Designing a minibinder against a YlxR family protein

The target is a YlxR family protein, or possibly one domain of it, from a Chloroflexota bacterium. Its site spans strands, loops and helices, and is rich in arginine, with a few small hydrophobic side chains among the charges.

Target sequence: MSVAPTVATGPERTCVGCRTVRPKRELIRIVLPAEGPAALDPTGKRNGRGAYLCRRTGTTCLAQARRRRVLVRALRTTSDRIDWDSLAAELDTVPPEVLTSQR

Our starting binder, a helical protein of 70 residues: QSLSELLEERYPNKYMEFTIEIQDLQDRGKKEELVRYYERFVSENPEVVERYGESMERHFELMYERFYYQ

Predicted structure:
């Protein structure tokens, strides 16, 4: 009998800061909308290019993504579209995981 | 110099770029673009494919299947 590969039933994404693969419920999406600065996208449904950061360590992972210029590359943009202090402050307020009342 | 820094500067950065792009294409519903991007990336990055090809194929298949399963 072979062991079937463990496949997560929910989607996974890679945090652009720490490069860890996690279930989407443990990550928060940053979206670059058509106009205006990059913003949190907690539901993941906003239009635009996106990238993910860990919810639990969001400000640390944001700093890593900034330092390595990964976030600007992922969003295909420049630093003037990203208010780093505002994103960090918002990330401090997000819960560490999306509520699990999923059916 | 950390091992982590060395690994990040060789092939992992390009593999990371791949994973981010296919995730974003899937998030934005770009099914045909996902296939074209995968084919182009594989064609243009033989060294990354040699090292990460099985993982790349698995990630692509998972992202592509998500178009049919939500």
């Amino acid at each position: 009998m072979s062991v079937a590969p463990t496949v997560a039933t929910g989607p996974e994404r890679t945090c652009v800061g720490c490069r860890t693969v996690r279930p989407k419920r443990e990550l928060i999406r940053i979206v670059l909308p058509a106009e205006g600065p990059a913003a949190l996208d907690p539901t993941g449904k906003r239009n635009g290019r996106g990238a993910y950061l860990c919810r639990r360590t969001g400000t640390t992972c944001l700093a890593q993504a900034r330092r390595r210029r990964v976030l600007v590359r992922a969003l295909r943009t420049t630093s003037d579209r990203i208010d780093w202090d505002s994103l960090a402050a918002e990330l401090d307020t997000v819960p560490p995981e999306v509520l699990t009342s999923q059916r | 110099q950390s091992l982590s820094e060395l690994l990040e500067e060789r092939y992992p950065n390009k593999y990371m770029e791949f994973t981010i792009e296919i995730q974003d294409l899937q998030d934005r519903g770009k099914k045909e673009e996902l296939v074209r991007y995968y084919e182009r990336f594989v064609s243009e990055n033989p060294e990354v494919v040699e090292r990460y090809g099985e993982s790349m194929e698995r990630h692509f298949e998972l992202m592509y299947e998500r178009f049919y399963y939500q």

The binder lays its first helix across the site, from the target's Arg19, past Val16 and Ala74, to Arg13, Arg49 and Tyr52. All structures and effects on binding here are computed predictions, and none has been measured. Each variant is built on and compared with the best design so far, which we call the template.

1. On the binder's first helix, Ile20 rests against the target's Val16 and Ala74, while Gln23 lies on Arg13 and hydrogen bonds to Thr14, backbone included. How does changing Ile20 to Tyr and Gln23 to Glu alter recognition? Predicted recognition improves, and this variant becomes the template. Tyr20 keeps both neighbours and adds the target's Thr14 and Val70, although the binder's Met16 lets go of Thr14 and Val16. Glu23 keeps the hydrogen bonds and now packs against Thr14 too. The ring probably covers the hydrophobic patch more fully, and an acid may suit the nearby Arg13, but we cannot divide the credit.

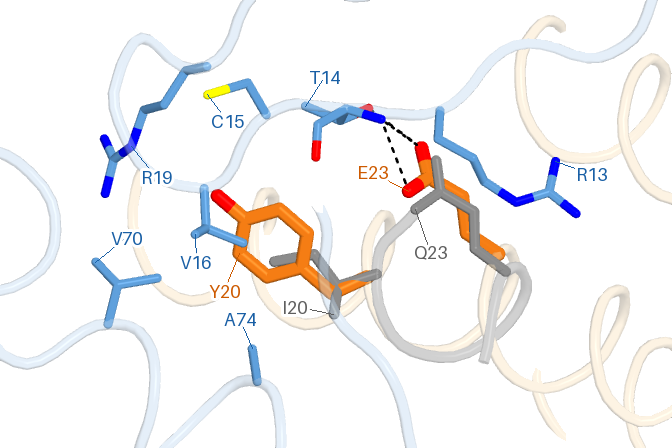
Ile20 to Tyr and Gln23 to Glu, with old side chains in gray, new ones in orange, and target residues, including Arg13, Thr14, Val16, Val70 and Ala74, in blue. Each close-up shows one of several predicted models, with close polar atoms joined by dashes; only those that persist from model to model count as bonds in the text.

2. The binder's Arg28, on the first helix, sits near the target's Arg49, one positive charge beside another. What does Arg28 to Gln do to the bound state? The modelled bound state is destabilised, so we keep the template. Gln28 only grazes the target's Gly48 and Arg49. Removing a like charge ought to relieve repulsion, and the contacts do not explain the loss.

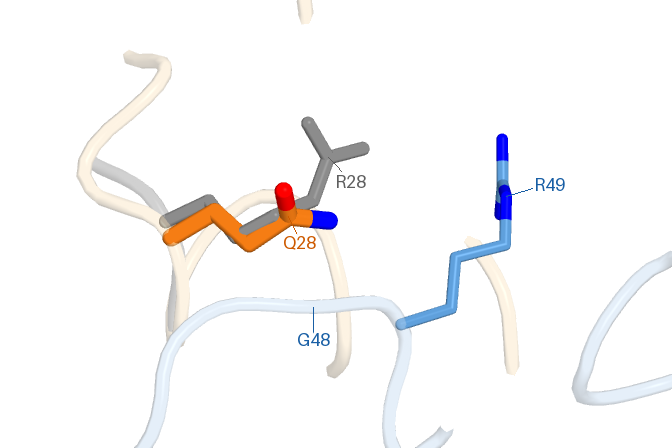
Arg28 to Gln, beside the target's Gly48 and Arg49.

3. Glu17, also on the first helix, forms a salt bridge with the target's Arg76, and Glu21 bridges both Arg49 and Arg76. What becomes of the interaction with Glu17 to Tyr and Glu21 to Gln? It is predicted to be greatly diminished, and the template stands. The binder has no reliable placement, so we have no new contacts to read. Losing two acids that face arginines is a plausible cause, though either change could dominate.

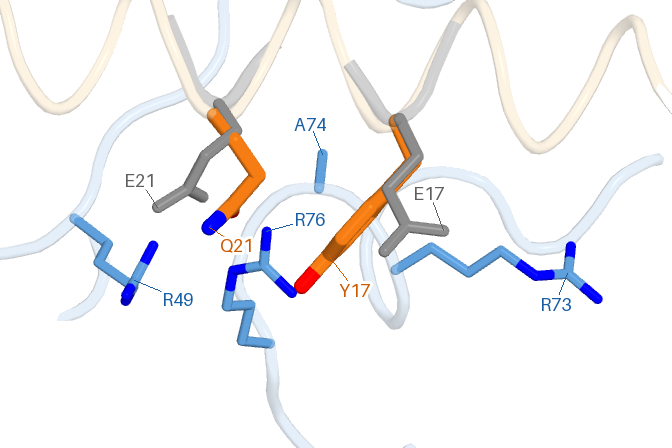
Glu17 to Tyr and Glu21 to Gln, laid onto the template's pose near the target's Arg49, Arg73 and Arg76.

4. The binder's Tyr20 covers the target's Thr14, Val16, Val70 and Ala74, and Arg66, on the third helix, leans on the target's Pro11. After Tyr20 to Pro and Arg66 to Lys, does binding go up, go down or stay level? Predicted binding goes far down, and we discard both changes. No dependable arrangement of the complex emerges. Proline gives up the ring and lacks the backbone NH that a helix needs, making it the likelier culprit, but it is not tested alone.

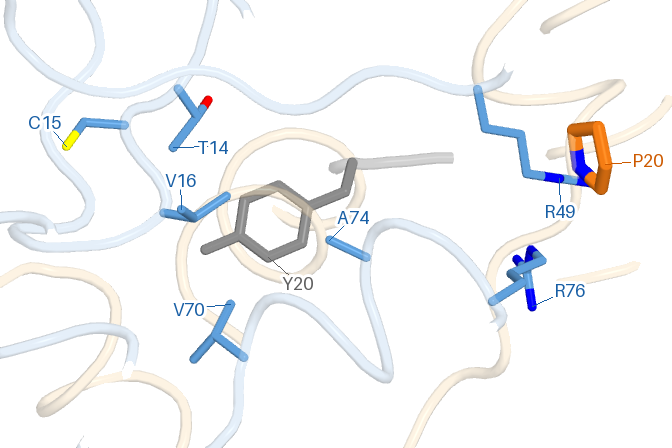
Tyr20 to Pro, laid onto the template's pose near the target's Thr14, Val16, Val70 and Ala74.

5. The binder's Pro12, earlier in the first helix, has no lasting contact with the target. Is Pro12 to Phe a gain, a loss or a wash? It is a predicted gain, and becomes the template. Phe12 lies against the target's Arg19, and aromatic rings are good partners for arginine's flat, charged tip. Elsewhere, the binder's Glu17 gains packing and a salt bridge with Arg73, and its Arg28 now packs against Arg49. The benefit may come both from the ring and from the helix settling differently without proline.

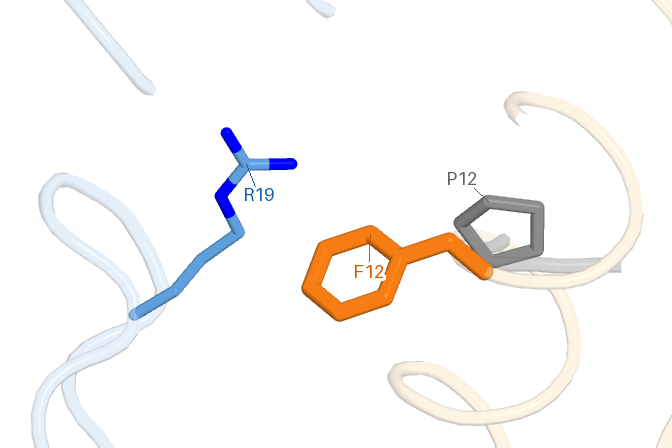
Pro12 to Phe, beside the target's Arg19.

6. Asp27, late in the binder's first helix, bridges the target's Arg13 and Lys24, and both touches and hydrogen bonds to Tyr52. How does Asp27 to Glu affect recognition? Predicted recognition worsens sharply, and Asp stays. The variant cannot be placed on the target with confidence. Since the charge is the same, length is the likely issue: one extra methylene may carry the carboxylate out of register with its three partners.

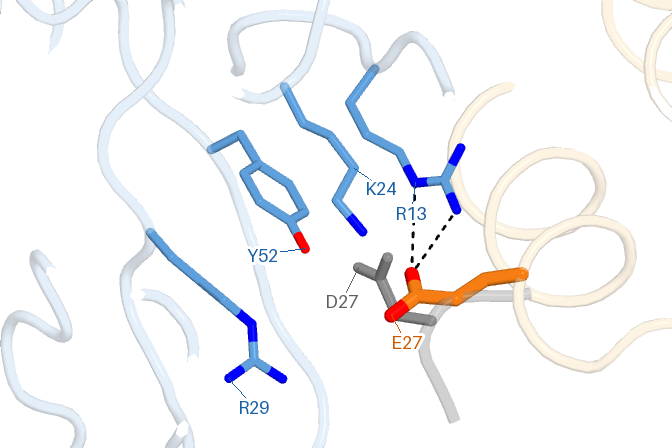
Asp27 to Glu, with the target's Arg13, Lys24, Arg29 and Tyr52.

7. The binder's Glu21 pairs with the target's Arg49 and Arg76, and also packs against the latter. How would you describe the bound state after Glu21 to Ala? It is predicted to be less stable, so the template is unchanged. Ala21 merely brushes Arg76. The binder's Asp24 switches its salt bridge from Arg49 to Arg76, and its Arg28 now has Arg76's like charge nearby. Apparently one acid cannot do the work of two.

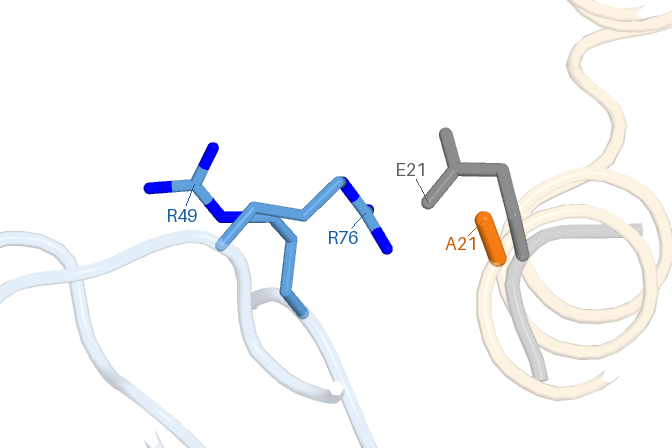
Glu21 to Ala, with the target's Arg49 and Arg76.

8. On the binder's first helix, Arg10 has no regular partner on the target, while Glu17 packs and forms a salt bridge with the target's Arg73. How do Arg10 to Leu and Glu17 to Asp alter the interaction? The computed interaction is enhanced, and both changes enter the template. Leu10 likewise stays clear of the target, Asp17 keeps both contacts with Arg73, and the binder's Glu21 stops packing against Arg76. Nothing here explains the gain. Shedding a positive charge might help against so basic a target, or the shorter acid might fit better.

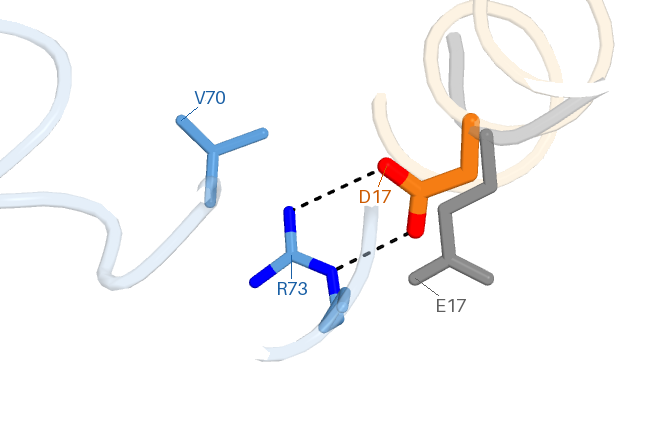
Glu17 to Asp, with the target's Val70 and Arg73.

9. On the binder's third helix, Ser55 makes no sustained target contact and His59 just skims the target's Thr14. Which way does binding go with Ser55 to Ala and His59 to Phe? Predicted binding falls steeply, and neither change is kept. No trustworthy bound position is found. Such sparse contacts offer little explanation, though the changes might disturb how the binder's own helices pack.

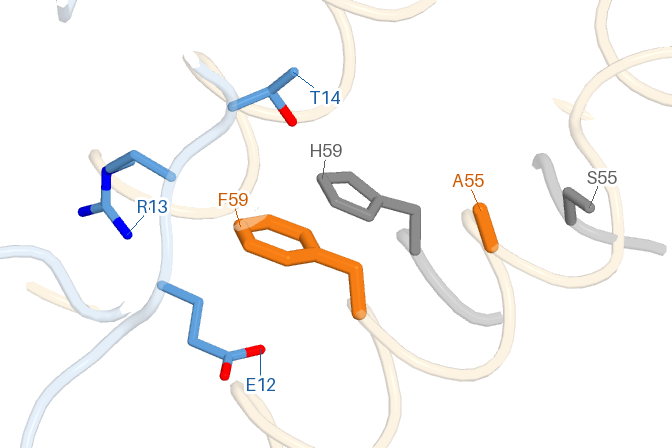
Ser55 to Ala and His59 to Phe, with the target's Glu12, Arg13 and Thr14.

10. The binder's Tyr20 spans the target's Thr14, Val16, Val70 and Ala74, with His59 at the fringe of Thr14. Are Tyr20 to Phe and His59 to Phe together a gain, a loss or a wash? They are a large predicted loss, and the template holds. Phe20 touches the same four residues, while Phe59 has no steady hold on the target. Phe59 appears in both this variant and the previous one, which makes it a suspect, but the missing tyrosine hydroxyl could matter too.

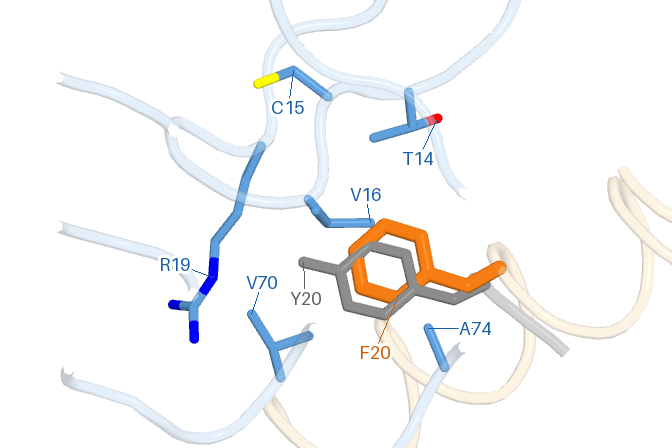
Tyr20 to Phe, with the target's Thr14, Val16, Val70 and Ala74.

11. The binder's Glu21 still bridges the target's Arg49 and Arg76. What does Glu21 to Met do to recognition? Predicted recognition becomes much worse, and Glu stays. The binder no longer settles convincingly on the target. Methionine has reach but no charge, so together with the alanine variant it suggests that the carboxylate is what counts.

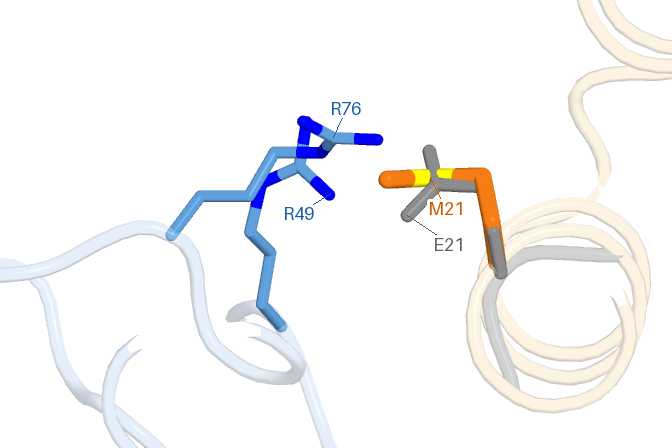
Glu21 to Met, laid onto the template's pose near the target's Arg49 and Arg76.

12. Lys31, on the binder's second helix, does not consistently touch the target. What is the impact of Lys31 to Glu on the bound state? The modelled bound state is essentially unaltered, and we keep the template. Glu31 finds no partner either, which probably explains why reversing the charge matters so little.

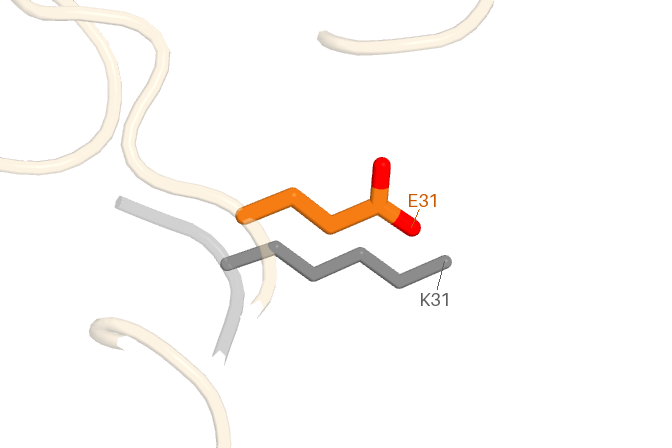
Lys31 to Glu, with no target residue close enough to draw.

13. Arg36, further along the binder's second helix, also lacks a steady target contact. How does Arg36 to Glu alter the interaction? The predicted interaction stays about the same, and the change is not adopted. Glu36 remains out of contact. Simply making the binder more negative seems insufficient, which weakens the charge explanation for variant 8.

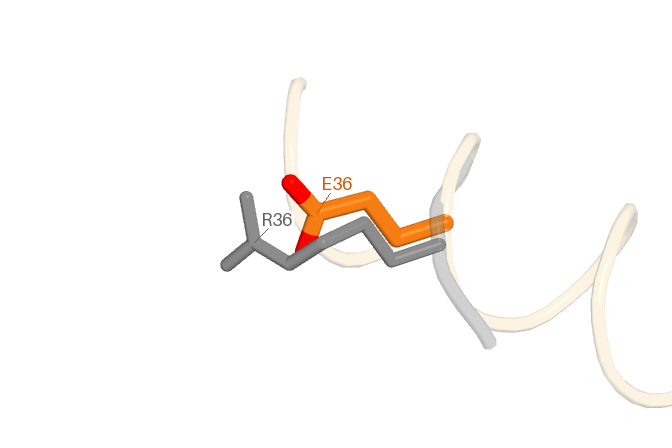
Arg36 to Glu, with no target residue near enough to show.

14. The binder's Glu21 pairs with the target's Arg49 and Arg76, and Tyr37, on the second helix, lightly touches Arg76. With Glu21 to Gln and Tyr37 to Phe, does binding rise, fall or hold? It is expected to fall a long way, so the template remains. The binder's placement becomes uncertain. Glutamine has nearly glutamate's shape but cannot form salt bridges, which fits the other variants at position 21, although Phe37 may contribute.

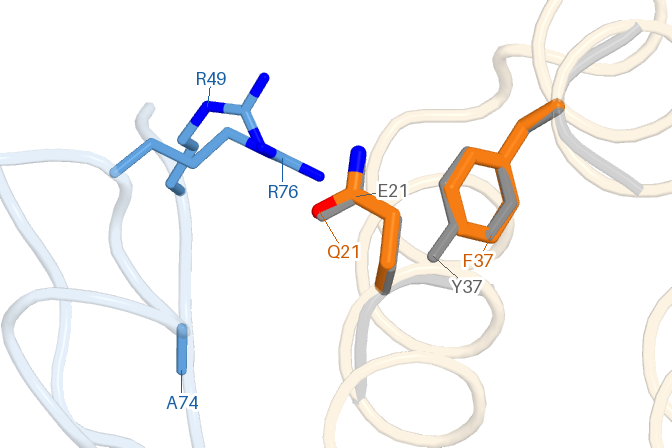
Glu21 to Gln and Tyr37 to Phe, laid onto the template's pose near the target's Arg49, Ala74 and Arg76.

15. The binder's Phe12 rests on the target's Arg19, while Glu23 packs against Arg13 and Thr14 and hydrogen bonds to Thr14. Do Phe12 to Tyr and Glu23 to Leu make a gain, a loss or a wash? The prediction is a heavy loss, and both are dropped. No credible bound arrangement appears. Leucine's side chain cannot make the hydrogen bonds that both Gln and Glu supply, a likely cause, but Tyr12 is not cleared.

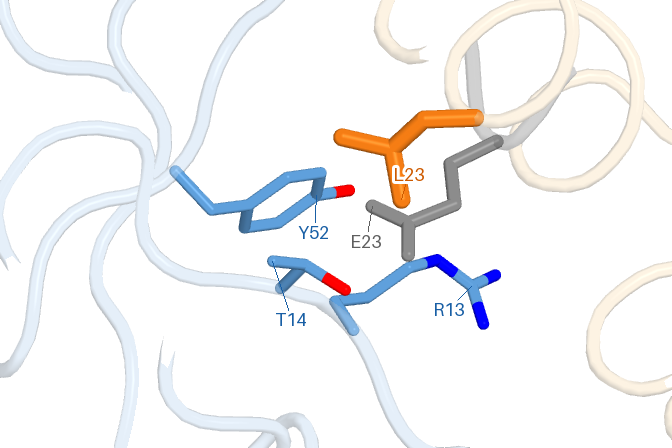
Glu23 to Leu, with the target's Arg13, Thr14 and Tyr52.

16. In the present template, the binder's Arg28 packs against the target's Arg49 despite their like charges. How does Arg28 to Gln alter recognition in this setting? Predicted recognition worsens greatly, and Arg stays. Gln28 has no lasting target contact, while the binder's Glu21 regains its packing against Arg76. Arginines can stack on one another, and losing that contact may be why the change costs more than in variant 2, though it cannot explain that earlier loss.

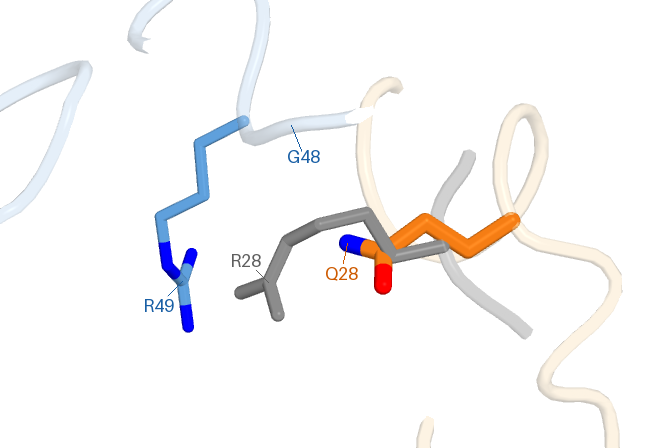
Arg28 to Gln, with the target's Gly48 and Arg49.

17. Starting again from the binder's Arg28 against the target's Arg49, what does Arg28 to Asn do to the bound state? The computed bound state is destabilised, and the template is retained. Asn28 only brushes the target's Gly48. Neither amide seems to replace the long arginine side chain, though the contacts leave open why Asn costs less than Gln on this template.

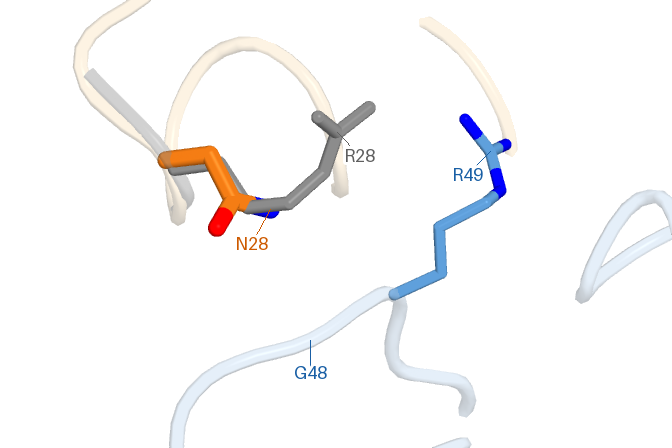
Arg28 to Asn, with the target's Gly48 and Arg49.

The best design overall is variant 8, which carries Arg10 to Leu, Pro12 to Phe, Glu17 to Asp, Ile20 to Tyr and Gln23 to Glu. It is predicted to bind far better than the starting design, with a confidently modelled interface.

Its sequence: QSLSELLEELYFNKYMDFTYEIEDLQDRGKKEELVRYYERFVSENPEVVERYGESMERHFELMYERFYYQ

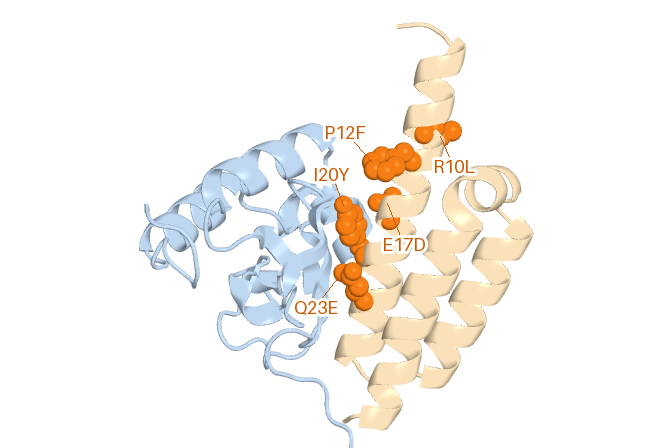
The whole final complex, with the target in pale blue, the binder in pale orange and the side chains that differ from the start as orange spheres.

What, then, does this target want? The predictions favor a first helix that sets acids directly against the target's basic residues: binder Asp17 against Arg73, Glu21 against Arg49 and Arg76, Asp24 against Arg49 and the Gly50 backbone, and the short Asp27 against Arg13, Lys24 and Tyr52. They favor aromatic rings alongside, with Tyr20 over the target's Thr14, Val16, Val70 and Ala74, and Phe12 on Arg19. Position 23 appears to need a hydrogen bonding partner for Thr14, such as Glu, and position 28 does best as Arg. The binder's Met16, Gln26 and Arg66 add contacts with Arg19, Arg13 and Pro11 respectively, though none is tested alone.

The predictions argue against removing the charge at binder position 21, lengthening the acid at 27, or putting an amide at 28. Pro20, Leu23 and Phe59 also warrant caution, although each appears only alongside another change. Acids added away from the interface, at 31 or 36, bring no predicted benefit.